Q: The site on this bacterial RNA 2',3'-cyclic phosphodiesterase mixes positive charges, aromatic rings and hydrogen-bonding groups. How can a small protein cover the greasy parts while satisfying the polar ones?

The target is: MIRSFLAIDLPERQKEVVADYIQELRGVPSKIKWVSPHQTHLTLKFFGSITPETVEKISQTLSPVISDYLRFHLTLKGLSAFPNLFRPRVIWIGLEGEIENLQGLHRTIELALVPLGIPKDDRVFQGHLTLGRNKDTQINEPLYRGLSEGLEKETAPFVVEELILFRSDLKPSGPVYTKLEVFPLKKE

The starting 68-residue minibinder is: GRITIFVRPIEVRDGRRYLPVIVDDEDDPVGRSYALDLDSPDPFAPLEPEIARALADVTGPGEVVIER

Structure prediction before any mutation:
């Protein structure tokens, strides 16, 4: 069984910007466990624990579909939190840019996987990139202000050039992600 | 580790009811969100059995926590 998911990996430049945002928030006293910037990504679909045969079928199914999908631009924008900024349990950054292209890609992938018996997620995909987890339940006014100021933070646009099927191995030191397959999107 | 499921208000689209959920696994920052089709034969099919069981009695927005 292979724990697997399909995602957009950020370019190195955007990972550096995310690292800078995390470092700025670390200046606020808090009990947040921050995600390593090198492990940040935008998840399109989580498959859970699946067989190697299913991984192969997913790869064969998605390769032609993704190769026909034109590249598009995204921007990371807006620090936020679940359930809200006042009680920030999971800190994340949102997406802007060619969002309709991202949503179309998600829909295309979901439909392509139905014949494999993989349950379809029919919501409008919005995506988020997890930055950290707050273990403290108490109100933290400096953290709230830092997150509120981050609502306007944004990166330079980047091109979505490929999707990656990852293997996730959970270890005491944190997850280890291994690329199982890379799916290039169509150039112009 | 700890899994937190953020259950959002039911959304209606084209006469079907969807339950939006966000699954956060503290051990793996994969990032997972779903729109569970409550009018389908198996609304929780996209989720692992442990998570599906934790959501079985959910009647509204909130947080569900699983300790592993």
């Amino acid at each position: 069984m292979i724990r697997s998911f399909l995602a957009i990996d950020l370019p190195e430049r955007q990972k550096e910007v995310v690292a800078d945002y995390i470092q700025e928030l670390r200046g606020v006293p808090s009990k947040i466990k921050w995600v390593s910037p090198h492990q940040t990504h935008l998840t399109l679909k989580f498959f859970g624990s699946i067989t190697p045969e299913t991984v192969e079928k997913i790869s064969q199914t998605l390769s032609p579909v993704i190769s026909d999908y034109l590249r598009f631009h995204l921007t990371l924008k807006g620090l936020s939190a679940f359930p809200n900024l006042f009680r920030p349990r999971v800190i994340w950054i949102g997406l802007e840019g060619e969002i309709e292209n991202l949503q179309g890609l998600h829909r295309t992938i979901e439909l392509a996987l139905v014949p494999l018996g993989i349950p379809k997620d029919d919501r409008v995909f919005q995506g988020h990139l997890t930055l950290g987890r707050n273990k403290d339940t108490q109100i933290n006014e400096p953290l709230y202000r830092g997150l509120s100021e981050g609502l306007e933070k944004e990166t330079a646009p980047f091109v979505v050039e490929e999707l990656i099927l990852f293997r996730s191995d959970l270890k005491p030191s944190g997850p280890v992600y291994t690329k199982l397959e890379v799916f290039p999107l169509k150039k112009e | 580790g700890r899994i937190t499921i953020f259950v959002r208000p039911i959304e209606v689209r084209d006469g079907r009811r969807y339950l939006p959920v966000i699954v956060d696994d503290e051990d793996d920052p994969v990032g997972r969100s779903y729109a569970l089709d409550l009018d389908s034969p198996d609304p929780f099919a996209p989720l692992e059995p442990e998570i599906a069981r934790a959501l079985a009695d959910v009647t509204g927005p909130g947080e569900v926590v699983i300790e592993r």

A: We can compare each variant with the best design so far. All structures and binding changes here are computed predictions, not observations. Substitutions are always in the binder, and the residues they touch are the target's.

Q: What does D28P do?

A: D28, in a loop, forms a salt bridge with target R3, hydrogen-bonds to S168 and Y177, and rests against L170. With proline, the modelled interaction gets much weaker. No reliable pose emerges, probably because proline cannot supply those polar bonds.

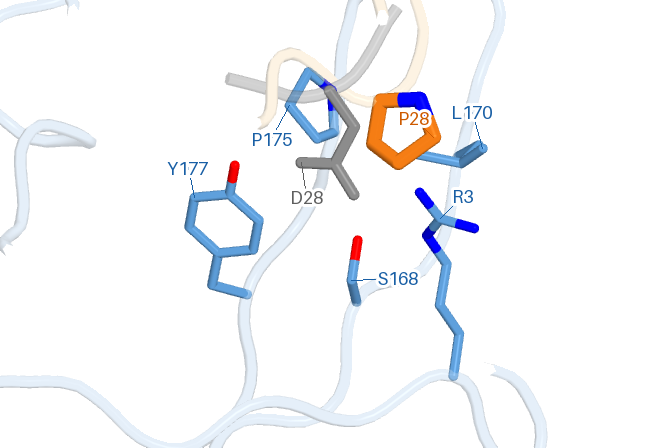
D28P overlaid on the earlier pose near R3, S168 and Y177, with the old side chain gray, the new one orange and target residues blue. Here and below, any dashes link polar atoms that lie close in one sampled model; the text goes by what most predictions agree on, which may be fewer bonds.

Q: And P46W?

A: This loop proline lies against target P119. Tryptophan is predicted to impair binding severely. The binder has no clear placement, perhaps because the ring is too bulky here.

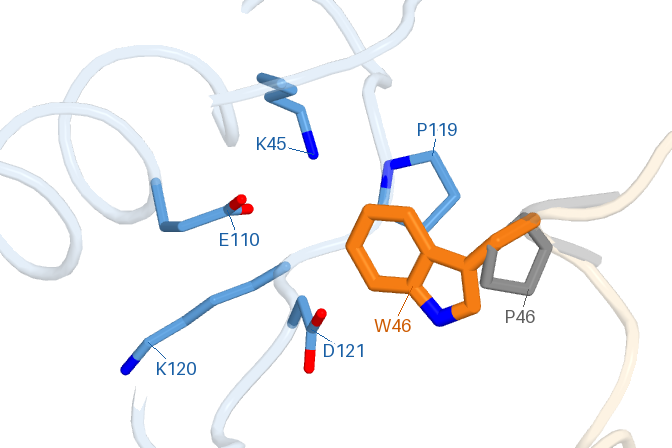
P46W beside target P119, K120 and D121.

Q: What if P46W comes with E26Q and A35L?

A: Besides P46's contact with P119, loop residue E26 grazes target K33, R133 and K135, while A35 in strand 4 touches R123 and hydrogen-bonds through its backbone to D121. The modelled interaction is far weaker. The pose is uncertain, and P46W alone could account for that.

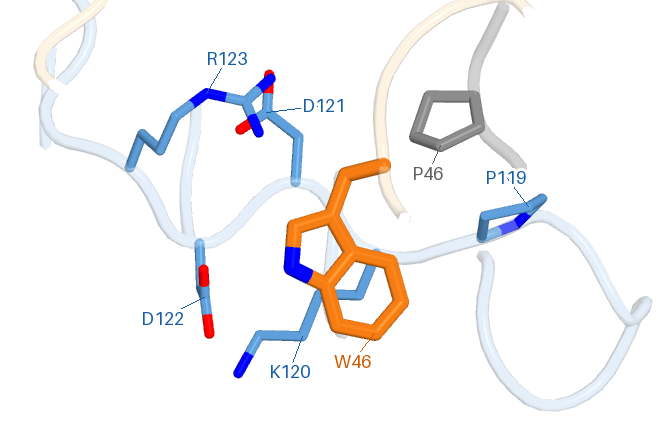
P46W with target residues P119 through R123.

Q: How about R2A, F6S and R13M?

A: In strand 1, R2 sits near the like-charged target R89, and F6 nestles against F82, P83, R89 and V90. R13 in strand 2 hydrogen-bonds to D122's backbone. Together, the substitutions are predicted to impair binding greatly. A2 and M13 make no steady contact, and S6 keeps only F82. Binder R8 and E63 gain packing against F82 and R89 respectively, while A45 leaves P119. Losing the aromatic ring plausibly outweighs any relief of repulsion.

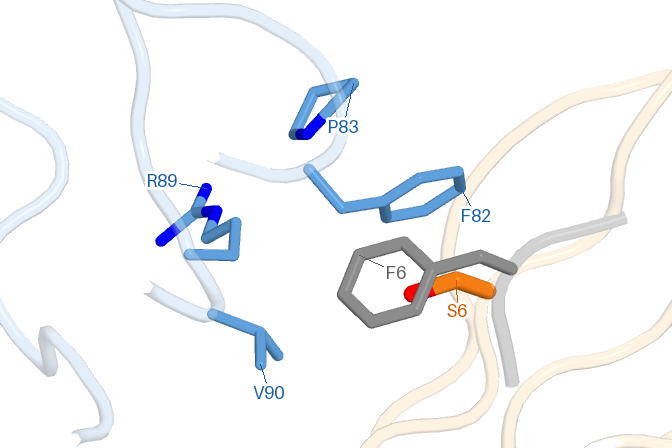
F6S among target F82, P83, R89 and V90.

Q: What happens with D25G, E26D and D28Y?

A: D25 in strand 3 pairs with target R3 and makes a backbone hydrogen bond to R133. E26 is peripheral, and D28 also pairs with R3. The modelled interaction weakens sharply. No dependable pose remains, possibly because R3 loses its acidic partners.

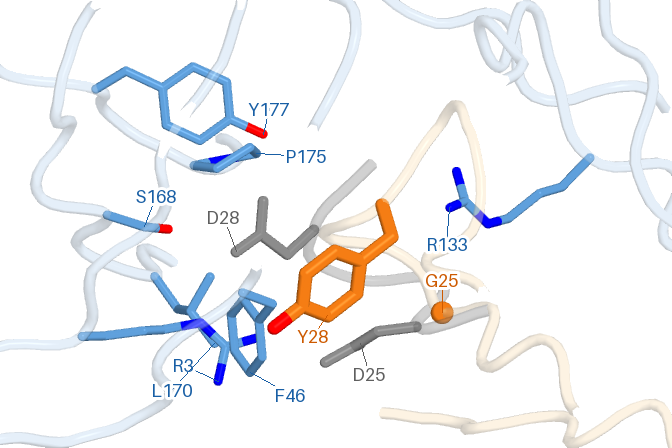
D28Y and D25G overlaid on the earlier pose near target R3, R133 and Y177.

Q: And Y18H, P29Q and G31R?

A: Y18 in strand 3 leans on target D122. In the loop, P29 touches target V35 and P175, and G31's backbone hydrogen-bonds to T43. This set is predicted to impair binding heavily. With no trustworthy pose, the contacts cannot single out a cause.

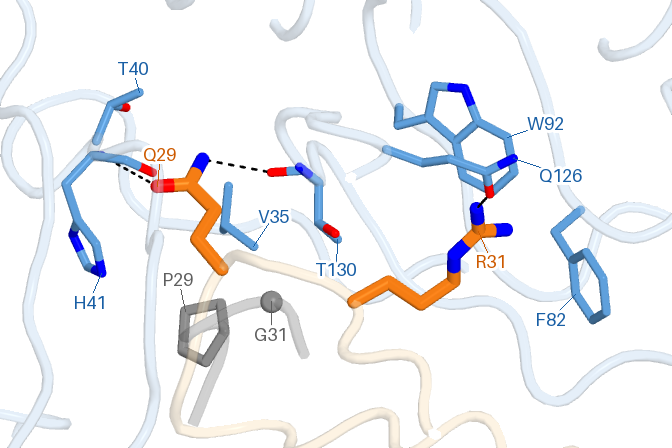
P29Q and G31R near target V35, H41 and T130.

Q: What about D24L alone?

A: D24 in strand 3 lies against target V90 and R133, forming a salt bridge with the arginine. Leucine makes the modelled interaction much weaker. The binder finds no settled position, and since leucine could still offer packing, the missing charge probably matters.

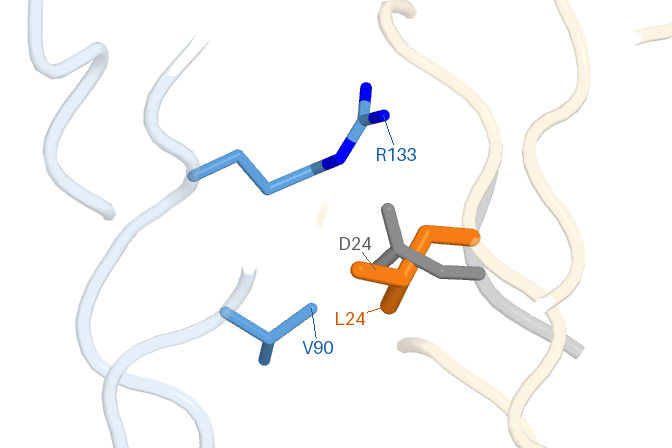
D24L beside target V90 and R133.

Q: How do E26M, D28F and E63K fare?

A: E26 only brushes the target, D28 pairs with R3, and E63 in strand 5 pairs with R89. They are predicted to impair binding substantially. The pose is unresolved, and removing acids while adding lysine likely suits this basic surface poorly.

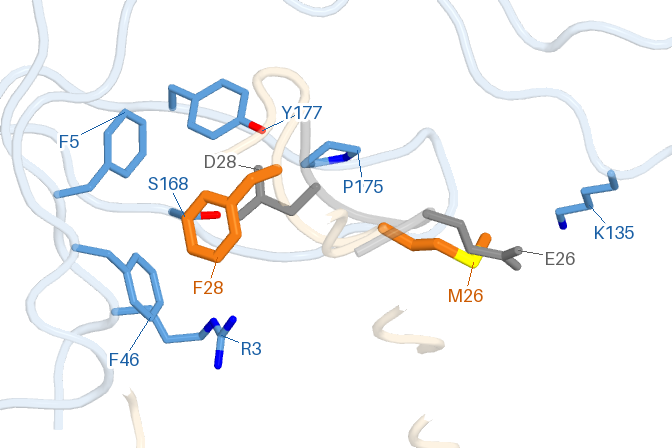
D28F and E26M near target R3, K135 and Y177.

Q: And E26W, G31Q and E63Y?

A: These alter the lightly engaged E26, the glycine bonded to target T43, and R89's acidic partner. The modelled interaction becomes far weaker. Added bulk or lost charge could be responsible, but there is no reliable pose to distinguish them.

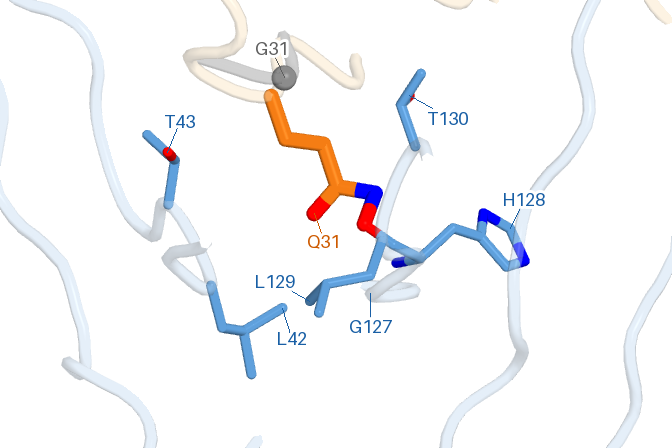
G31Q near target T43, H128 and T130.

Q: What of F6L, P29I and A35L?

A: F6 covers the target's F82 patch, P29 meets V35 and P175, and A35 meets D121 and R123. The combination is predicted to impair binding severely. Placement is uncertain although all the new side chains are nonpolar, suggesting that shape matters too.

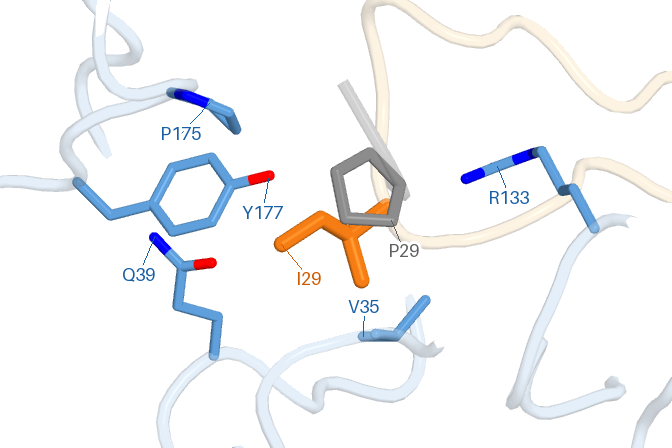
P29I near target V35, P175 and Y177.

Q: What follows from F6M, P20D and A35P?

A: F6 sits on that same patch, P20 in strand 3 skims target R123, and A35's backbone bonds to D121. A much weaker modelled interaction results, without a clear pose. Proline lacks an amide hydrogen and may disrupt the strand, though the other substitutions could contribute.

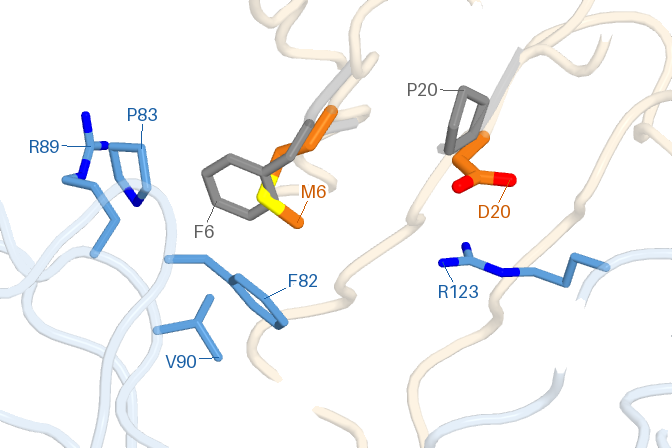
F6M and P20D overlaid on the earlier pose near target F82, V90 and R123.

Q: Does I22M matter?

A: I22 in strand 3 presses against target F82. Methionine is predicted to impair binding greatly. No convincing pose appears, so a branched, less flexible hydrophobe may fit that ring better.

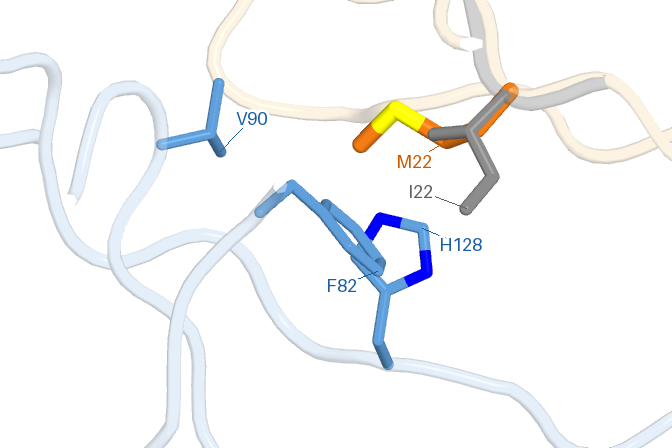
I22M overlaid on the earlier pose near target F82, V90 and H128.

Q: And A35G?

A: A35 has its backbone bond to target D121 and its contact with R123. With glycine, the modelled interaction gets stronger, making this the best design so far. G35 keeps the bond but loses the R123 contact, so the contacts alone don't explain the gain. Removing the methyl may let the strand settle more comfortably.

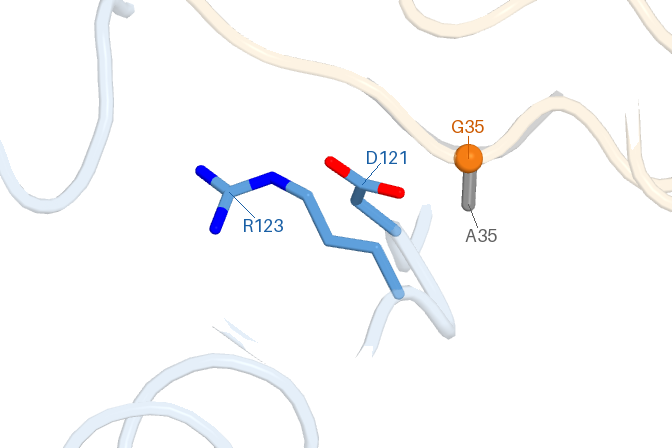
A35G beside target D121 and R123.

Q: Keeping G35, what do Y18F, G31N and P46L do?

A: Y18 now only grazes target D122, G31 bonds to T43, and P46 touches P119. These are predicted to improve binding, and all carry forward. F18 rests on D122, and L46 spans P119, K120 and D121. N31 hydrogen-bonds with H41, T43, H128 and T130, largely through backbone atoms on one side or the other. Binder V30 trades its T43 contact for a backbone bond to Y177, and binder D37 no longer sits near the like-charged D122. A short amide seems suited to this polar pocket, but no substitution is isolated.

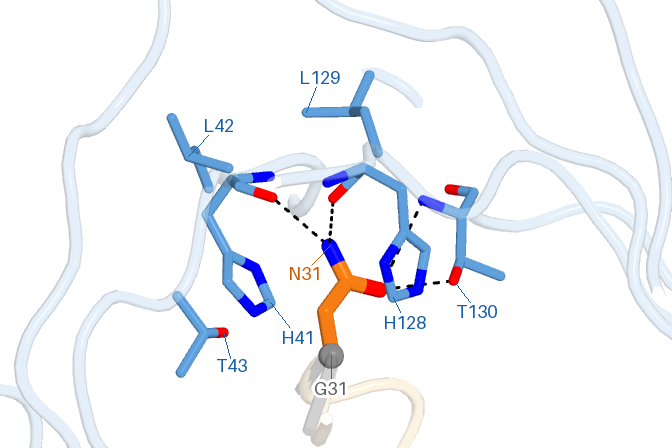
G31N among target H41, T43, H128 and T130.

Q: From there, what about N31H, R32Y and G35A?

A: N31 holds that polar network, R32 in strand 4 touches target F46 near the like-charged R3, and G35 bonds to D121. The modelled interaction gets far weaker. The pose becomes unreliable, perhaps because histidine cannot reproduce asparagine's bonds and the less favored alanine returns.

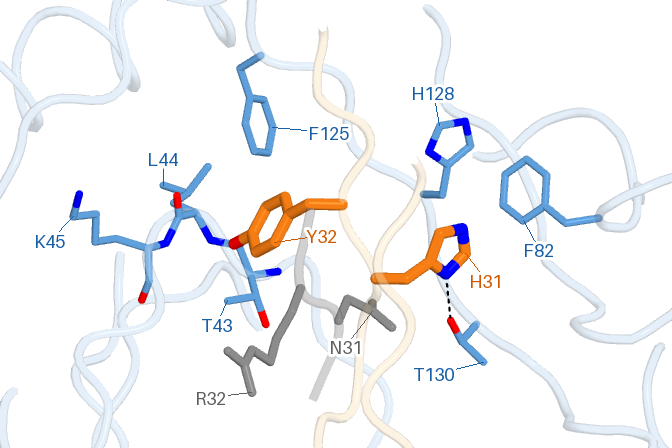
N31H and R32Y near target T43, H128 and T130.

Q: And F18K, V30L and R32L?

A: F18 touches target D122. Loop residue V30 contacts F5, F46 and Y177, and R32 lies on F46 close to R3. The modelled interaction strengthens, so this becomes the best design so far. K18 forms a salt bridge with D122, L30 keeps the aromatic contacts while its backbone bond moves from Y177 to T43, and L32 covers T43 and F46. Binder E48 reaches F46 and replaces D25 as a partner for R3. N31 gains contact with L129 but loses its bonds to T43 and H128. Better charge matching and packing probably help, though their shares are unknown.

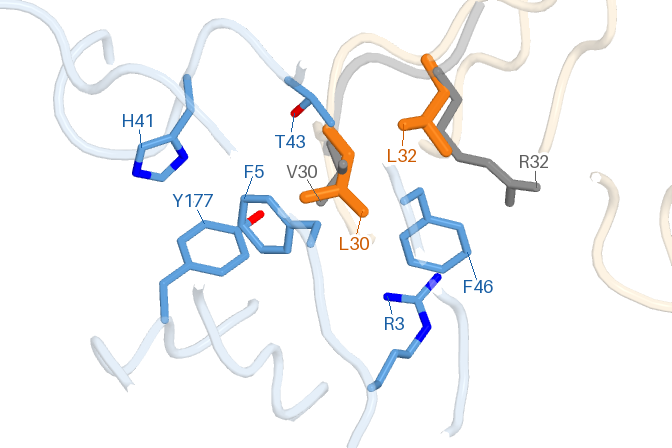
V30L and R32L near target R3, F5, T43, F46 and Y177.

Q: What does I22T do on that background?

A: I22 still lies against target F82. Threonine is predicted to impair binding severely. No secure pose remains, and since threonine is also branched, size and hydrophobicity likely matter as well as shape.

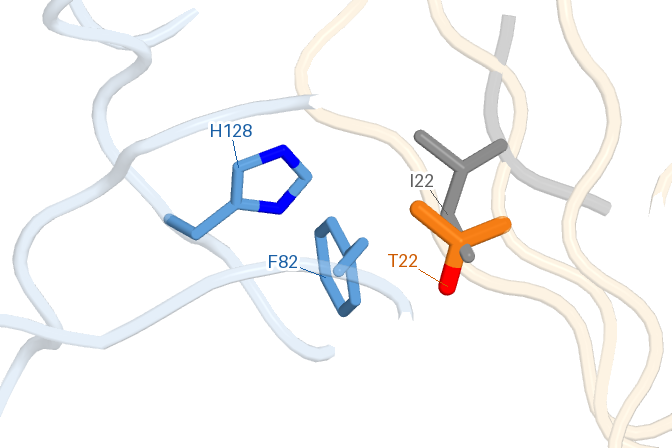
I22T beside target F82 and H128.

Q: Which design is best overall?

A: The one carrying Y18K, V30L, G31N, R32L, A35G and P46L relative to the start. Its modelled interaction is far stronger, and its interface is confidently predicted.

Its sequence is: GRITIFVRPIEVRDGRRKLPVIVDDEDDPLNLSYGLDLDSPDPFALLEPEIARALADVTGPGEVVIER

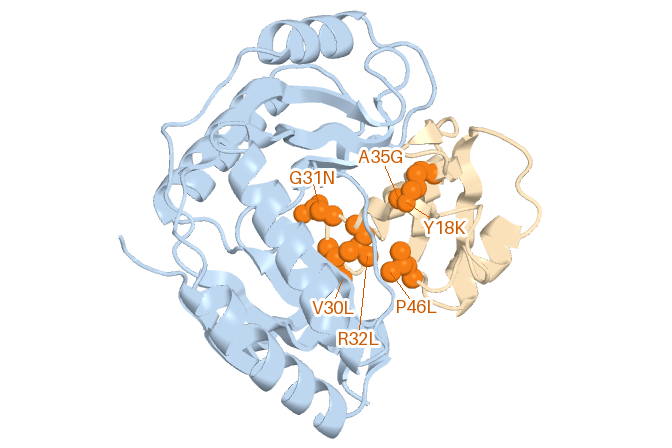
The whole final complex, with the target pale blue, the binder pale orange and side chains that differ from the start as orange spheres.

Q: So what does this target want from a binder?

A: The predictions favor well-fitted hydrophobes: F6 and I22 against target F82, leucines at 30 and 32 around target F46, and L46 along P119 to D121. They favor acids facing the target's bases, with D24 at R133, E26 at K135, D28 and E48 at R3, and E63 now at R87, while K18 answers the acidic D122. They also favor asparagine at 31, bonded in the final design to target T40, H41 and T130, and glycine at 35, the only gain shown by a single substitution.

They disfavor leucine at 24, proline at 28, methionine or threonine at 22, and tryptophan at 46. Replacing F6 or putting larger residues at 28, 31 or 35 also looks risky, though that evidence comes mostly from combined substitutions.